User: The target is an HTH deoR-type domain-containing protein from Viridibacillus: MSKVKHVRIQMIEELLKTNKKVFVKELSEYLRVSPETIRRDLDELAQMKLVNRFHGGATMYKKVEKEPVFEQKLQSNSIAKKRIAKEAATRIENGDIIAVDVGSTTVHLASYISGKDITIVTNSIVAADAFSQALERQQFTGKIILLGGYTNPTQRSVHGALTLNLIDNFQFNKSFISCGGLLEQGIYDFDLDETLVSSKMIRNAQQAILLVDGSKVNISSLVKFGDVIDIHEIISDVVYPSKWNRYKYIWTKVQV

The starting nanobody, numbered sequentially along its chain, is: DVQLVESGGGLVQAGGSLRLSCAASGFPISEYNMYWGRQAPGKGREWVSGINGKGTNAAYASSVKGRFTISRDNAKNTLYLQMNNLKPEDTALYYCAKRVDAWGKTSNYLGNFYWGQGTQVTVSS

Predicted starting complex, target first:
């Protein structure tokens, strides 16, 4: 990229950040270059996922900047999340020691779990409560371990050095993991502290199982915490994107 | 002790075929997704293919799709790679691999994977 083009691109990005929207005609006049040059620049920025193109201009690329509070996540796509969790629960076998990540999909495992002598380890306060109620009504037998540490009230979860140290004492048969976004290049979430816990649940499990609804597919987030090679199975309500060749062998689409 | 032993490599003319085997010991492969990777001279390791535990689904790098077939025999604890229509650019040391977890924390680690010693495949013009 030439210095002239580099400066022009920076100016376009700054104007877009300030105005949220830019137009080819106005940029052409302001920057004193042809409309065709501006269209090419905006098309290039769109390919780099820095802008969203529309007829005659571009808008600021929408990134997910903040994670919704847990209650909002629980209400979103709830039918898909329940169907995913129902399928995922069939992976749980008698005698399993399982890790359950914080998530609005993973919490629904408590509605569908069955079997005997199942140990559940979780950093989710909401999941621990839901599994405790399932245990109380004898939906399954076993025990529940709620990991201690620093709380995240917004997600009703636990994280931090104490949590990470406690997880290292466990060897899981299976872990059930959530994410904030799934891209061809990896598995993403919003918060570094939460993803450190999720990463340990993956590392310490013989089979890490990712539960992802279609709203998370092709969505970026702040922290990459896994790749397809780290995951035994992905369970989703949608099919994997056709160009994601490396996801084919681990993907299970939930039947409706 | 976890061990992965590759075999079946050799010299073959372009357009030819080879079948690689990976004999696993120390763990049941049925519980793991299994992988083939390769390393050409002067290059890093690249992922070639992966297969799920049941053997019902597989995926391939775009450079080998349609020519290579990964398979497994869980009863024999063995992974296979059938390579057809071989090209000079397929020349590499071929490795099988499994993911490292808390259960297999010991020797022969490279990154997050156990890798075998590899078997050489050389494709001549």
């Amino acid at each position: 990229m030439s210095k002239v083009k580099h400066v022009r691109i920076q100016m376009i990005e700054e104007l877009l950040k300030t105005n949220k929207k830019v137009f080819v005609k106005e940029l052409s006049e302001y920057l004193r270059v042809s409309p065709e040059t501006i269209r090419r620049d905006l098309d290039e920025l769109a390919q780099m996922k820095l802008v969203n193109r529309f007829h005659g201009g571009a808008t600021m690329y929408k990134k997910v900047e903040k994670e919704p509070v847990f209650e909002q996540k629980l209400q979103s796509n709830s039918i898909a999340k329940k169907r995913i969790a129902k399928e995922a629960a069939t992976r749980i076998e008698n005698g399993d020691i399982i890790a359950v990540d914080v998530g609005s999909t993973t919490v629904h495992l408590a509605s569908y779990i069955s079997g005997k002598d199942i140990t559940i380890v979780t950093n989710s306060i909401v999941a621990a409560d839901a599994f405790s109620q399932a245990l109380e009504r004898q939906q399954f037998t076993g025990k529940i371990i709620l990991l201690g540490g620093y709380t995240n009230p917004t997600q009703r979860s636990v994280h931090g050095a104490l949590t990470l140290n406690l997880i290292d004492n466990f060897q899981f048969n299976k872990s059930f993991i959530s994410c904030g976004g799934l891209l061809e290049q990896g598995i993403y979430d919003f918060d570094l502290d939460e993803t450190l816990v999720s990463s340990k649940m993956i590392r310490n499990a013989q089979q890490a199982i990712l539960l992802v609804d279609g709203s998370k597919v092709n969505i970026s987030s702040l922290v990459k915490f896994g790749d397809v090679i780290d995951i035994h199975e992905i369970i989703s309500d949608v099919v994997y994107p056709s160009k994601w060749n490396r996801y084919k062998y681990i993907w299970t689409k939930v039947q409706v | 002790d976890v061990q992965l032993v590759e075999s079946g490599g050799g010299l073959v003319q372009a357009g030819g075929s080879l079948r690689l085997s990976c004999a696993a010991s120390g763990f049941p492969i049925s519980e793991y997704n299994m992988y083939w990777g390769r390393q050409a001279p002067g290059k890093g390791r690249e992922w070639v293919s992966g297969i799920n535990g049941k053997g019902t689904n597989a995926a391939y790098a775009s450079s080998v799709k349609g020519r290579f077939t990964i398979s497994r025999d869980n009863a024999k604890n063995t992974l296979y790679l059938q390579m057809n229509n071989l090209k000079p650019e397929d020349t590499a040391l071929y490795y099988c691999a499994k993911r490292v977890d808390a259960w297999g924390k010991t020797s022969n680690y490279l990154g997050n994977f156990y890798w075998g010693q590899g078997t050489q495949v050389t494709v001549s013009s």

Model: All structures and effects on binding here are computed predictions, not measurements.

User: The binder's Lys54, in CDR2, has no steady target contact. Would arginine in its place help or hurt?

Model: Hurt, and badly, according to the prediction. The binder gets no reliable placement, so contacts cannot explain why so mild a substitution costs so much in this design.

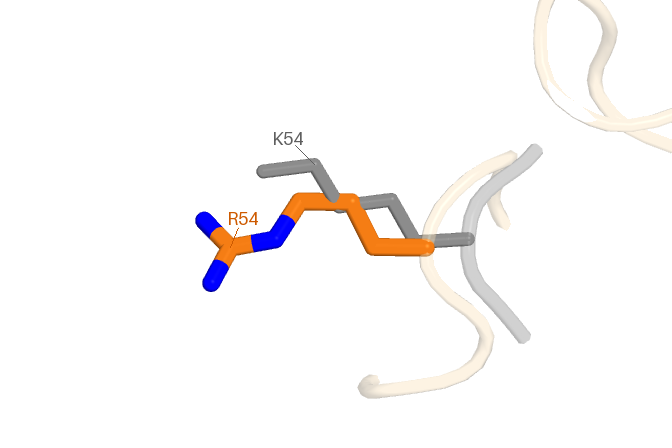
Arginine in place of Lys54, with the old side chain gray, the new one orange, and no target residue (blue in close-ups) near enough to draw. The close-ups each come from a single predicted structure, whose polar contacts are dashed; the discussion ignores those that don't recur across predictions.

User: The binder's Ile51, in CDR2, grazes the target's Tyr249. Is methionine in its place neutral for binding?

Model: No, it's predicted to be detrimental. Methionine grazes Tyr249 too, so the contacts offer no explanation. Branched isoleucine may support the loop better.

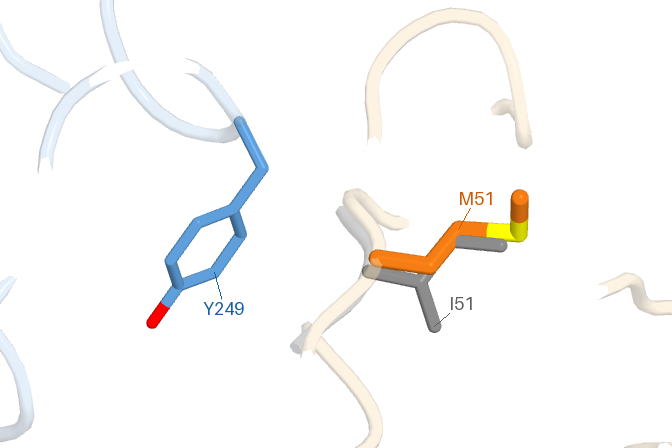
Methionine in place of Ile51, with the target's Tyr249.

User: Suppose phenylalanine takes the place of CDR2's Gly50, which also brushes the target's Tyr249. What happens to binding?

Model: It is expected to weaken greatly, with no dependable docking. A large ring probably crowds the space that Tyr249 occupies.

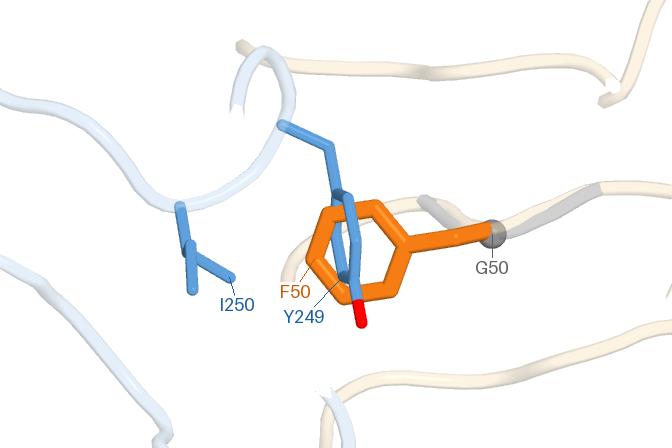
Phenylalanine in place of Gly50, laid onto the earlier pose, with the target's Tyr249 and Ile250.

User: The binder's Tyr35, in CDR1, packs against and hydrogen-bonds to the target's Tyr249, while CDR3's Asp101 skims the target's Arg203, Ala205 and Gln206. Does alanine in place of Tyr35, with glutamine in place of Asp101, strengthen binding?

Model: No, predicted binding weakens, and the pose is uncertain. Losing the tyrosine's ring and hydroxyl is a plausible cause, but neither substitution is tested alone.

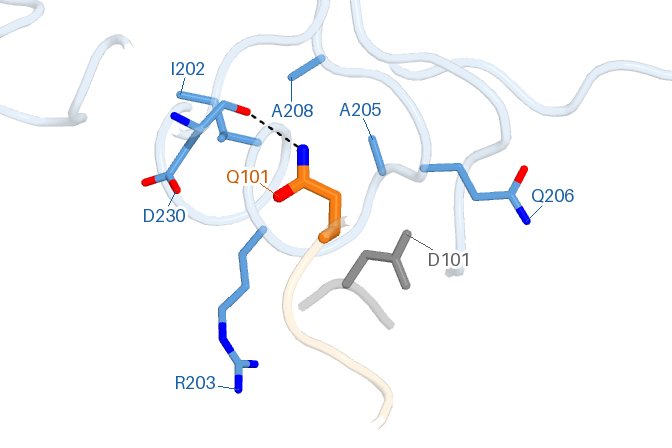
Glutamine in place of Asp101, with target residues including Arg203, Ala205 and Gln206.

User: CDR1's Glu31 hydrogen-bonds to the target's Gln206. Is binding better with arginine in its place, or not?

Model: Better, yes, as modelled, and this replaces the start as the best design so far. Arg31 makes a backbone hydrogen bond with the target's Gln207, while the binder's Tyr32 stops resting against Gln206. That trade doesn't clearly explain the gain, though a long, positive side chain may suit this edge better.

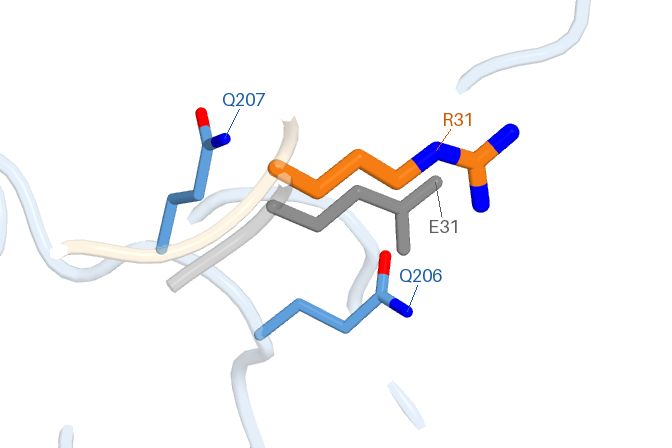
Arginine in place of Glu31, with the target's Gln206 and Gln207.

User: Keeping Arg31, take serine in place of Gly53, valine in place of Ala102 and arginine in place of Asn112. Gly53, in CDR2, has no steady partner; in CDR3, Ala102 lies against the target's Asn204 and Asn112 hydrogen-bonds to its Asp230. Would these help or hurt?

Model: Help, the prediction says, and all three carry forward. Ser53 grazes the target's His232, Val102 meets its Gln171 and Asn204, and Arg112 forms salt bridges with its Asp227 and Asp230. The binder's Trp103 moves from Gln171 to the target's Arg203 and Asp230. Charge pairing and fuller packing may both contribute.

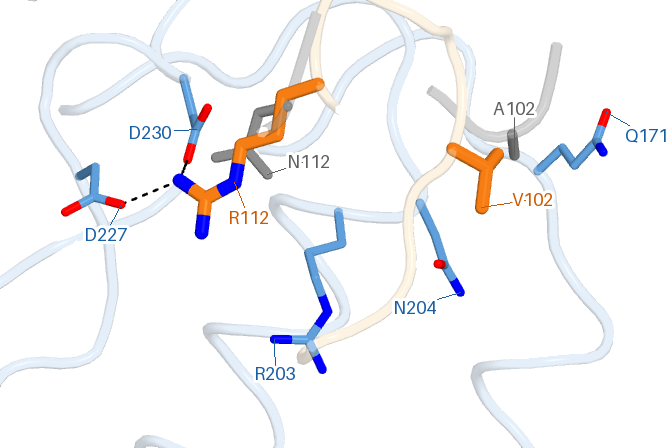
Valine in place of Ala102 and arginine in place of Asn112, with the target's Gln171, Asn204, Asp227 and Asp230.

User: CDR3's Arg99 lies against the target's Asp230 in a salt bridge. Is histidine in its place a neutral change?

Model: No, it's computed to be detrimental. His99 only brushes the target's Ile229 and Asp230. Shorter and mostly uncharged, it probably cannot replace the ion pair.

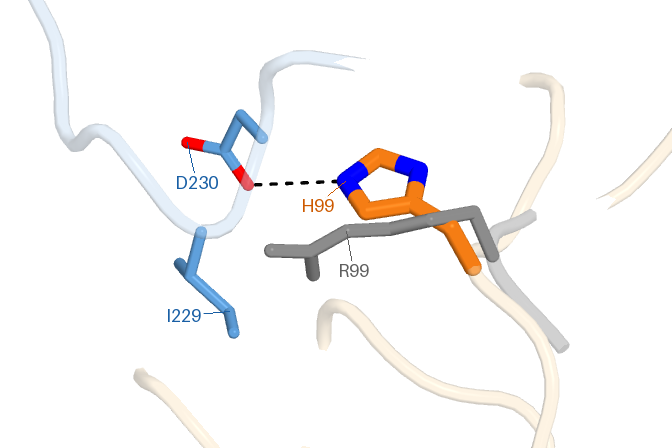
Histidine in place of Arg99, with the target's Ile229 and Asp230.

User: Suppose the binder has threonine in place of Arg31, tyrosine in place of Ala58 and asparagine back in place of Arg112. Arg31 bonds through its backbone to the target's Gln207, CDR2's Ala58 skims the target's Lys248 and Tyr249, and Arg112 pairs with the two aspartates. What happens?

Model: Predicted binding weakens. Thr31 and Tyr58 keep their predecessors' contacts, but Asn112 has no steady partner. The binder's Val102 leaves the target's Gln171, and Trp103 shifts onto that residue and the target's Gln206. The lost salt bridges may be responsible, though they aren't isolated.

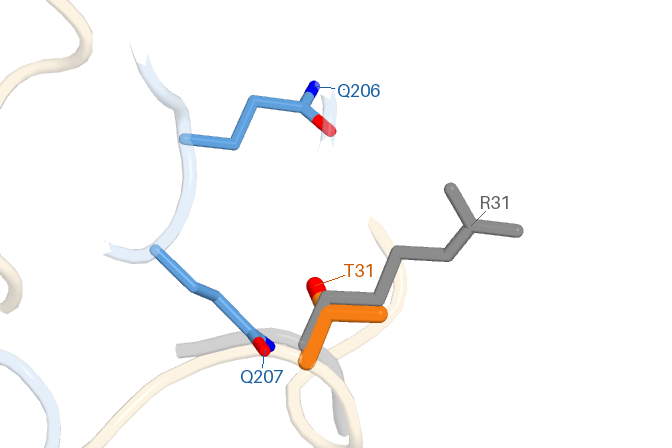
Threonine in place of Arg31, with the target's Gln206 and Gln207.

User: CDR2's Ala59 nestles against the target's Arg246 and Tyr249. Does tryptophan in its place give stronger binding than the best design so far?

Model: No, modelled binding weakens sharply, and no trustworthy pose emerges. A spot that fits a methyl group probably has no room for an indole.

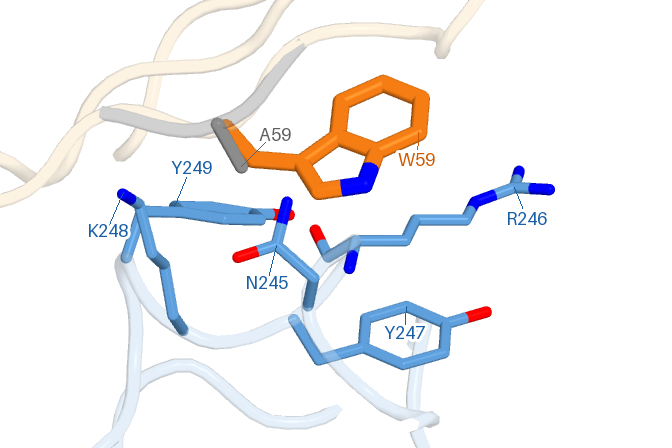
Tryptophan in place of Ala59, laid onto the earlier pose, with the target's Asn245 through Tyr249.

User: Consider tyrosine in place of Gly50, glutamine in place of Asp101 and aspartate in place of Trp103. On the target, the glycine grazes Tyr249, Asp101 skims Arg203 through Gln206, and the tryptophan rests on Arg203 and Asp230. Is binding better, or not?

Model: Not. It's predicted to be far worse, with no settled placement. Phenylalanine alone at position 50 is similarly damaging, so crowding there could suffice. An acid near Asp230 might add repulsion.

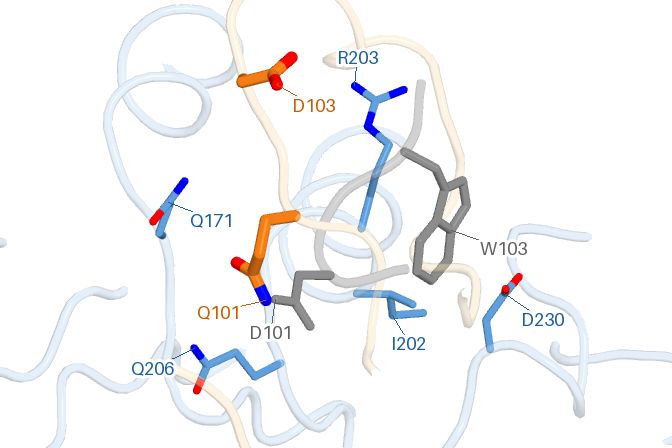
Glutamine in place of Asp101 and aspartate in place of Trp103, with the target's Gln171, Arg203, Gln206 and Asp230.

User: In CDR3, Arg99 pairs with the target's Asp230, and Asp101 and Trp103 sit as just described. Would lysine in place of Arg99, proline in place of Asp101 and arginine in place of Trp103 help or hurt?

Model: Hurt, as computed. Lys99 touches Asp230 without a salt bridge, and Pro101 grazes the target's Arg203 and Ala205. Arg103 hydrogen-bonds to the target's backbone at Asp168 and Phe170 and leans on its Asn204, while the binder's Val102 loses the target's Gln171. The new bonds apparently don't repay the lost ion pair and packing, and proline may also constrain the loop.

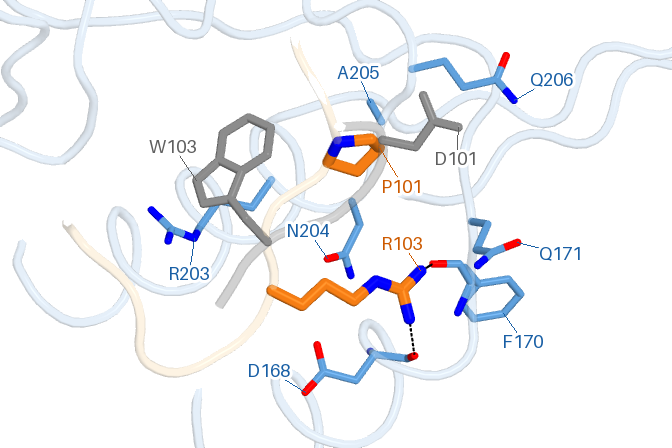
Arginine in place of Trp103 and proline in place of Asp101, with the target's Asp168, Phe170, Arg203 and Asn204.

User: The binder's Lys54 still lacks a steady partner, and CDR3's Gly104 brushes the target's Arg203. Is arginine in place of Lys54, with glutamine in place of Gly104, neutral?

Model: No, it's predicted to be beneficial, and both carry forward. Arg54 forms a salt bridge with the target's Glu233, despite the target's like-charged Arg91 nearby, while Gln104 has no steady contact. The binder's Asn57 gains a hydrogen bond to the target's Trp251 backbone, and Trp103 trades the target's Arg203 and Asp230 for Gln171. Since Arg54 alone is very harmful in the starting design, its value seems to depend on Gln104 or the earlier substitutions.

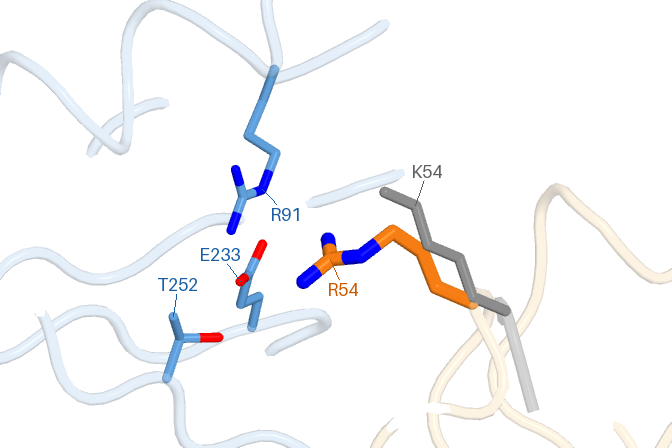
Arginine in place of Lys54, with the target's Arg91, Glu233 and Thr252.

User: The binder's Tyr32, in CDR1, now hydrogen-bonds to the target's Gln206, while CDR3's Val102 and Phe113 rest on the target's Asn204 and Ile229, respectively. Suppose valine takes the place of Tyr32, isoleucine of Val102 and methionine of Phe113. What happens?

Model: Binding is expected to weaken. Ile102 reaches the target's Arg203 as well as Asn204, but Val32 only grazes its His232 and Met113 its Ile229. The binder's Tyr60 also loses a backbone hydrogen bond to the target's Asn245, and the binder's Lys65 nears the target's like-charged Lys248. Losing both aromatic side chains may outweigh the added packing.

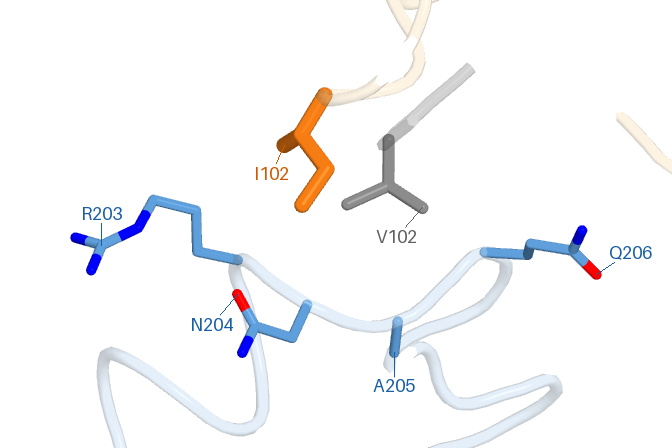
Isoleucine in place of Val102, with the target's Arg203 through Gln206.

User: The binder's Arg31 now pairs with the target's Glu93 besides bonding to Gln207, Asn57 contacts the target's Tyr249 and Trp251, and Trp103 covers its Gln171 and Phe172. Do tyrosine in place of Arg31, methionine in place of Asn57 and serine in place of Trp103 bring stronger binding?

Model: No, computed binding weakens greatly, and the binder shifts. Tyr31 and Ser103 have no steady partners, Met57 lands on the target's Leu196, and the binder's Trp47, Ala59 and Tyr60 lose contacts. Removing several anchors together probably unseats the interface.

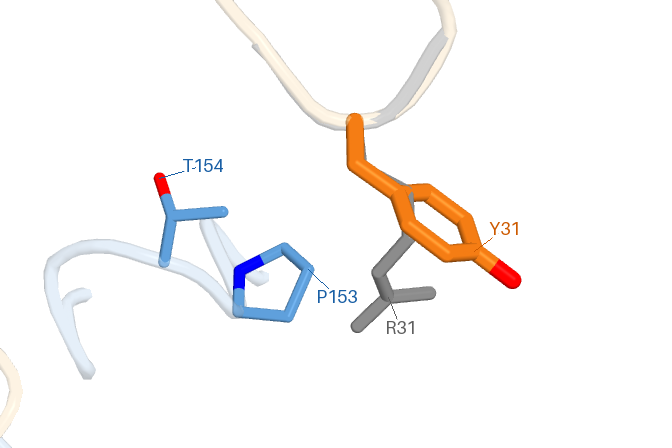
Tyrosine in place of Arg31, with the old binder laid onto the new pose, near the target's Pro153 and Thr154.

User: With Trp103 on the target's Gln171 and Phe172, and Phe113 on its Ile229, is binding better after glutamine in place of Trp103 and tyrosine in place of Phe113, or not?

Model: Not. It's modelled as worse. Gln103 touches and hydrogen-bonds to Gln171 but misses Phe172, and Tyr113 scarcely reaches Ile229. Both substitutions add polarity where nonpolar packing seems more useful, though their shares are unknown.

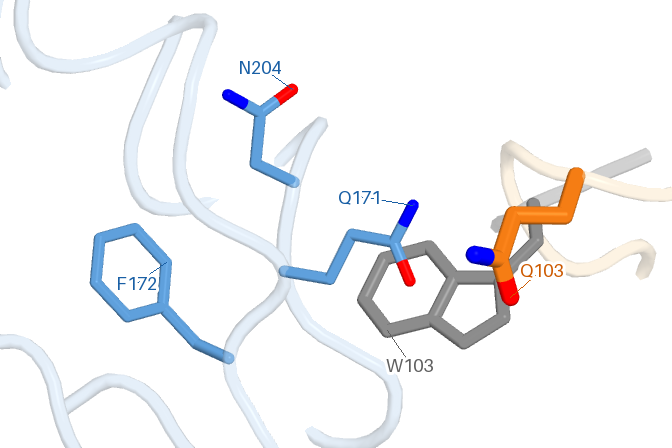
Glutamine in place of Trp103, with the target's Gln171, Phe172 and Asn204.

User: Which design is best overall?

Model: The one carrying Arg31, Ser53, Arg54, Val102, Gln104 and Arg112, predicted to bind far better than the start and with a confident interface: DVQLVESGGGLVQAGGSLRLSCAASGFPISRYNMYWGRQAPGKGREWVSGINSRGTNAAYASSVKGRFTISRDNAKNTLYLQMNNLKPEDTALYYCAKRVDVWQKTSNYLGRFYWGQGTQVTVSS

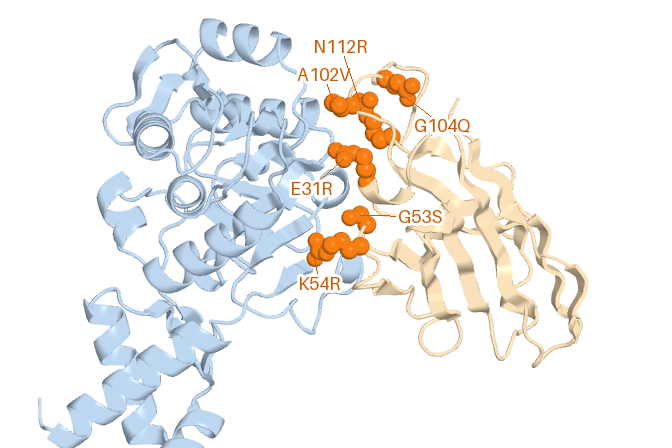
The final complex, with the target pale blue, the binder pale orange and side chains that differ from the start as orange spheres.

User: What does this target want from a binder?

Model: The predictions favor a close fit around the target's Tyr249, made by the binder's Asn33, Tyr35, Asn57 and Ala59. They favor aromatic binder side chains as well: Trp47 on the target's Arg246, Trp103 on its Gln171 and Phe172, Phe113 on its Ile229, and Tyr32 bonding to its Gln206. Compact Val102 covers the target's Asn204, and small, polar Ser53 hydrogen-bonds to its His232.

Binder arginines at 31, 54 and 99 pair with the target's Glu93, Glu233 and Asp230, respectively. Single substitutions support those at 31 and 99, whereas Arg54 appears to depend on context, and Arg112's salt bridges are not among the final contacts.

The predictions disfavor bulky rings at binder positions 50 and 59, methionine at 51, histidine at 99, and combinations that strip away the aromatic contacts.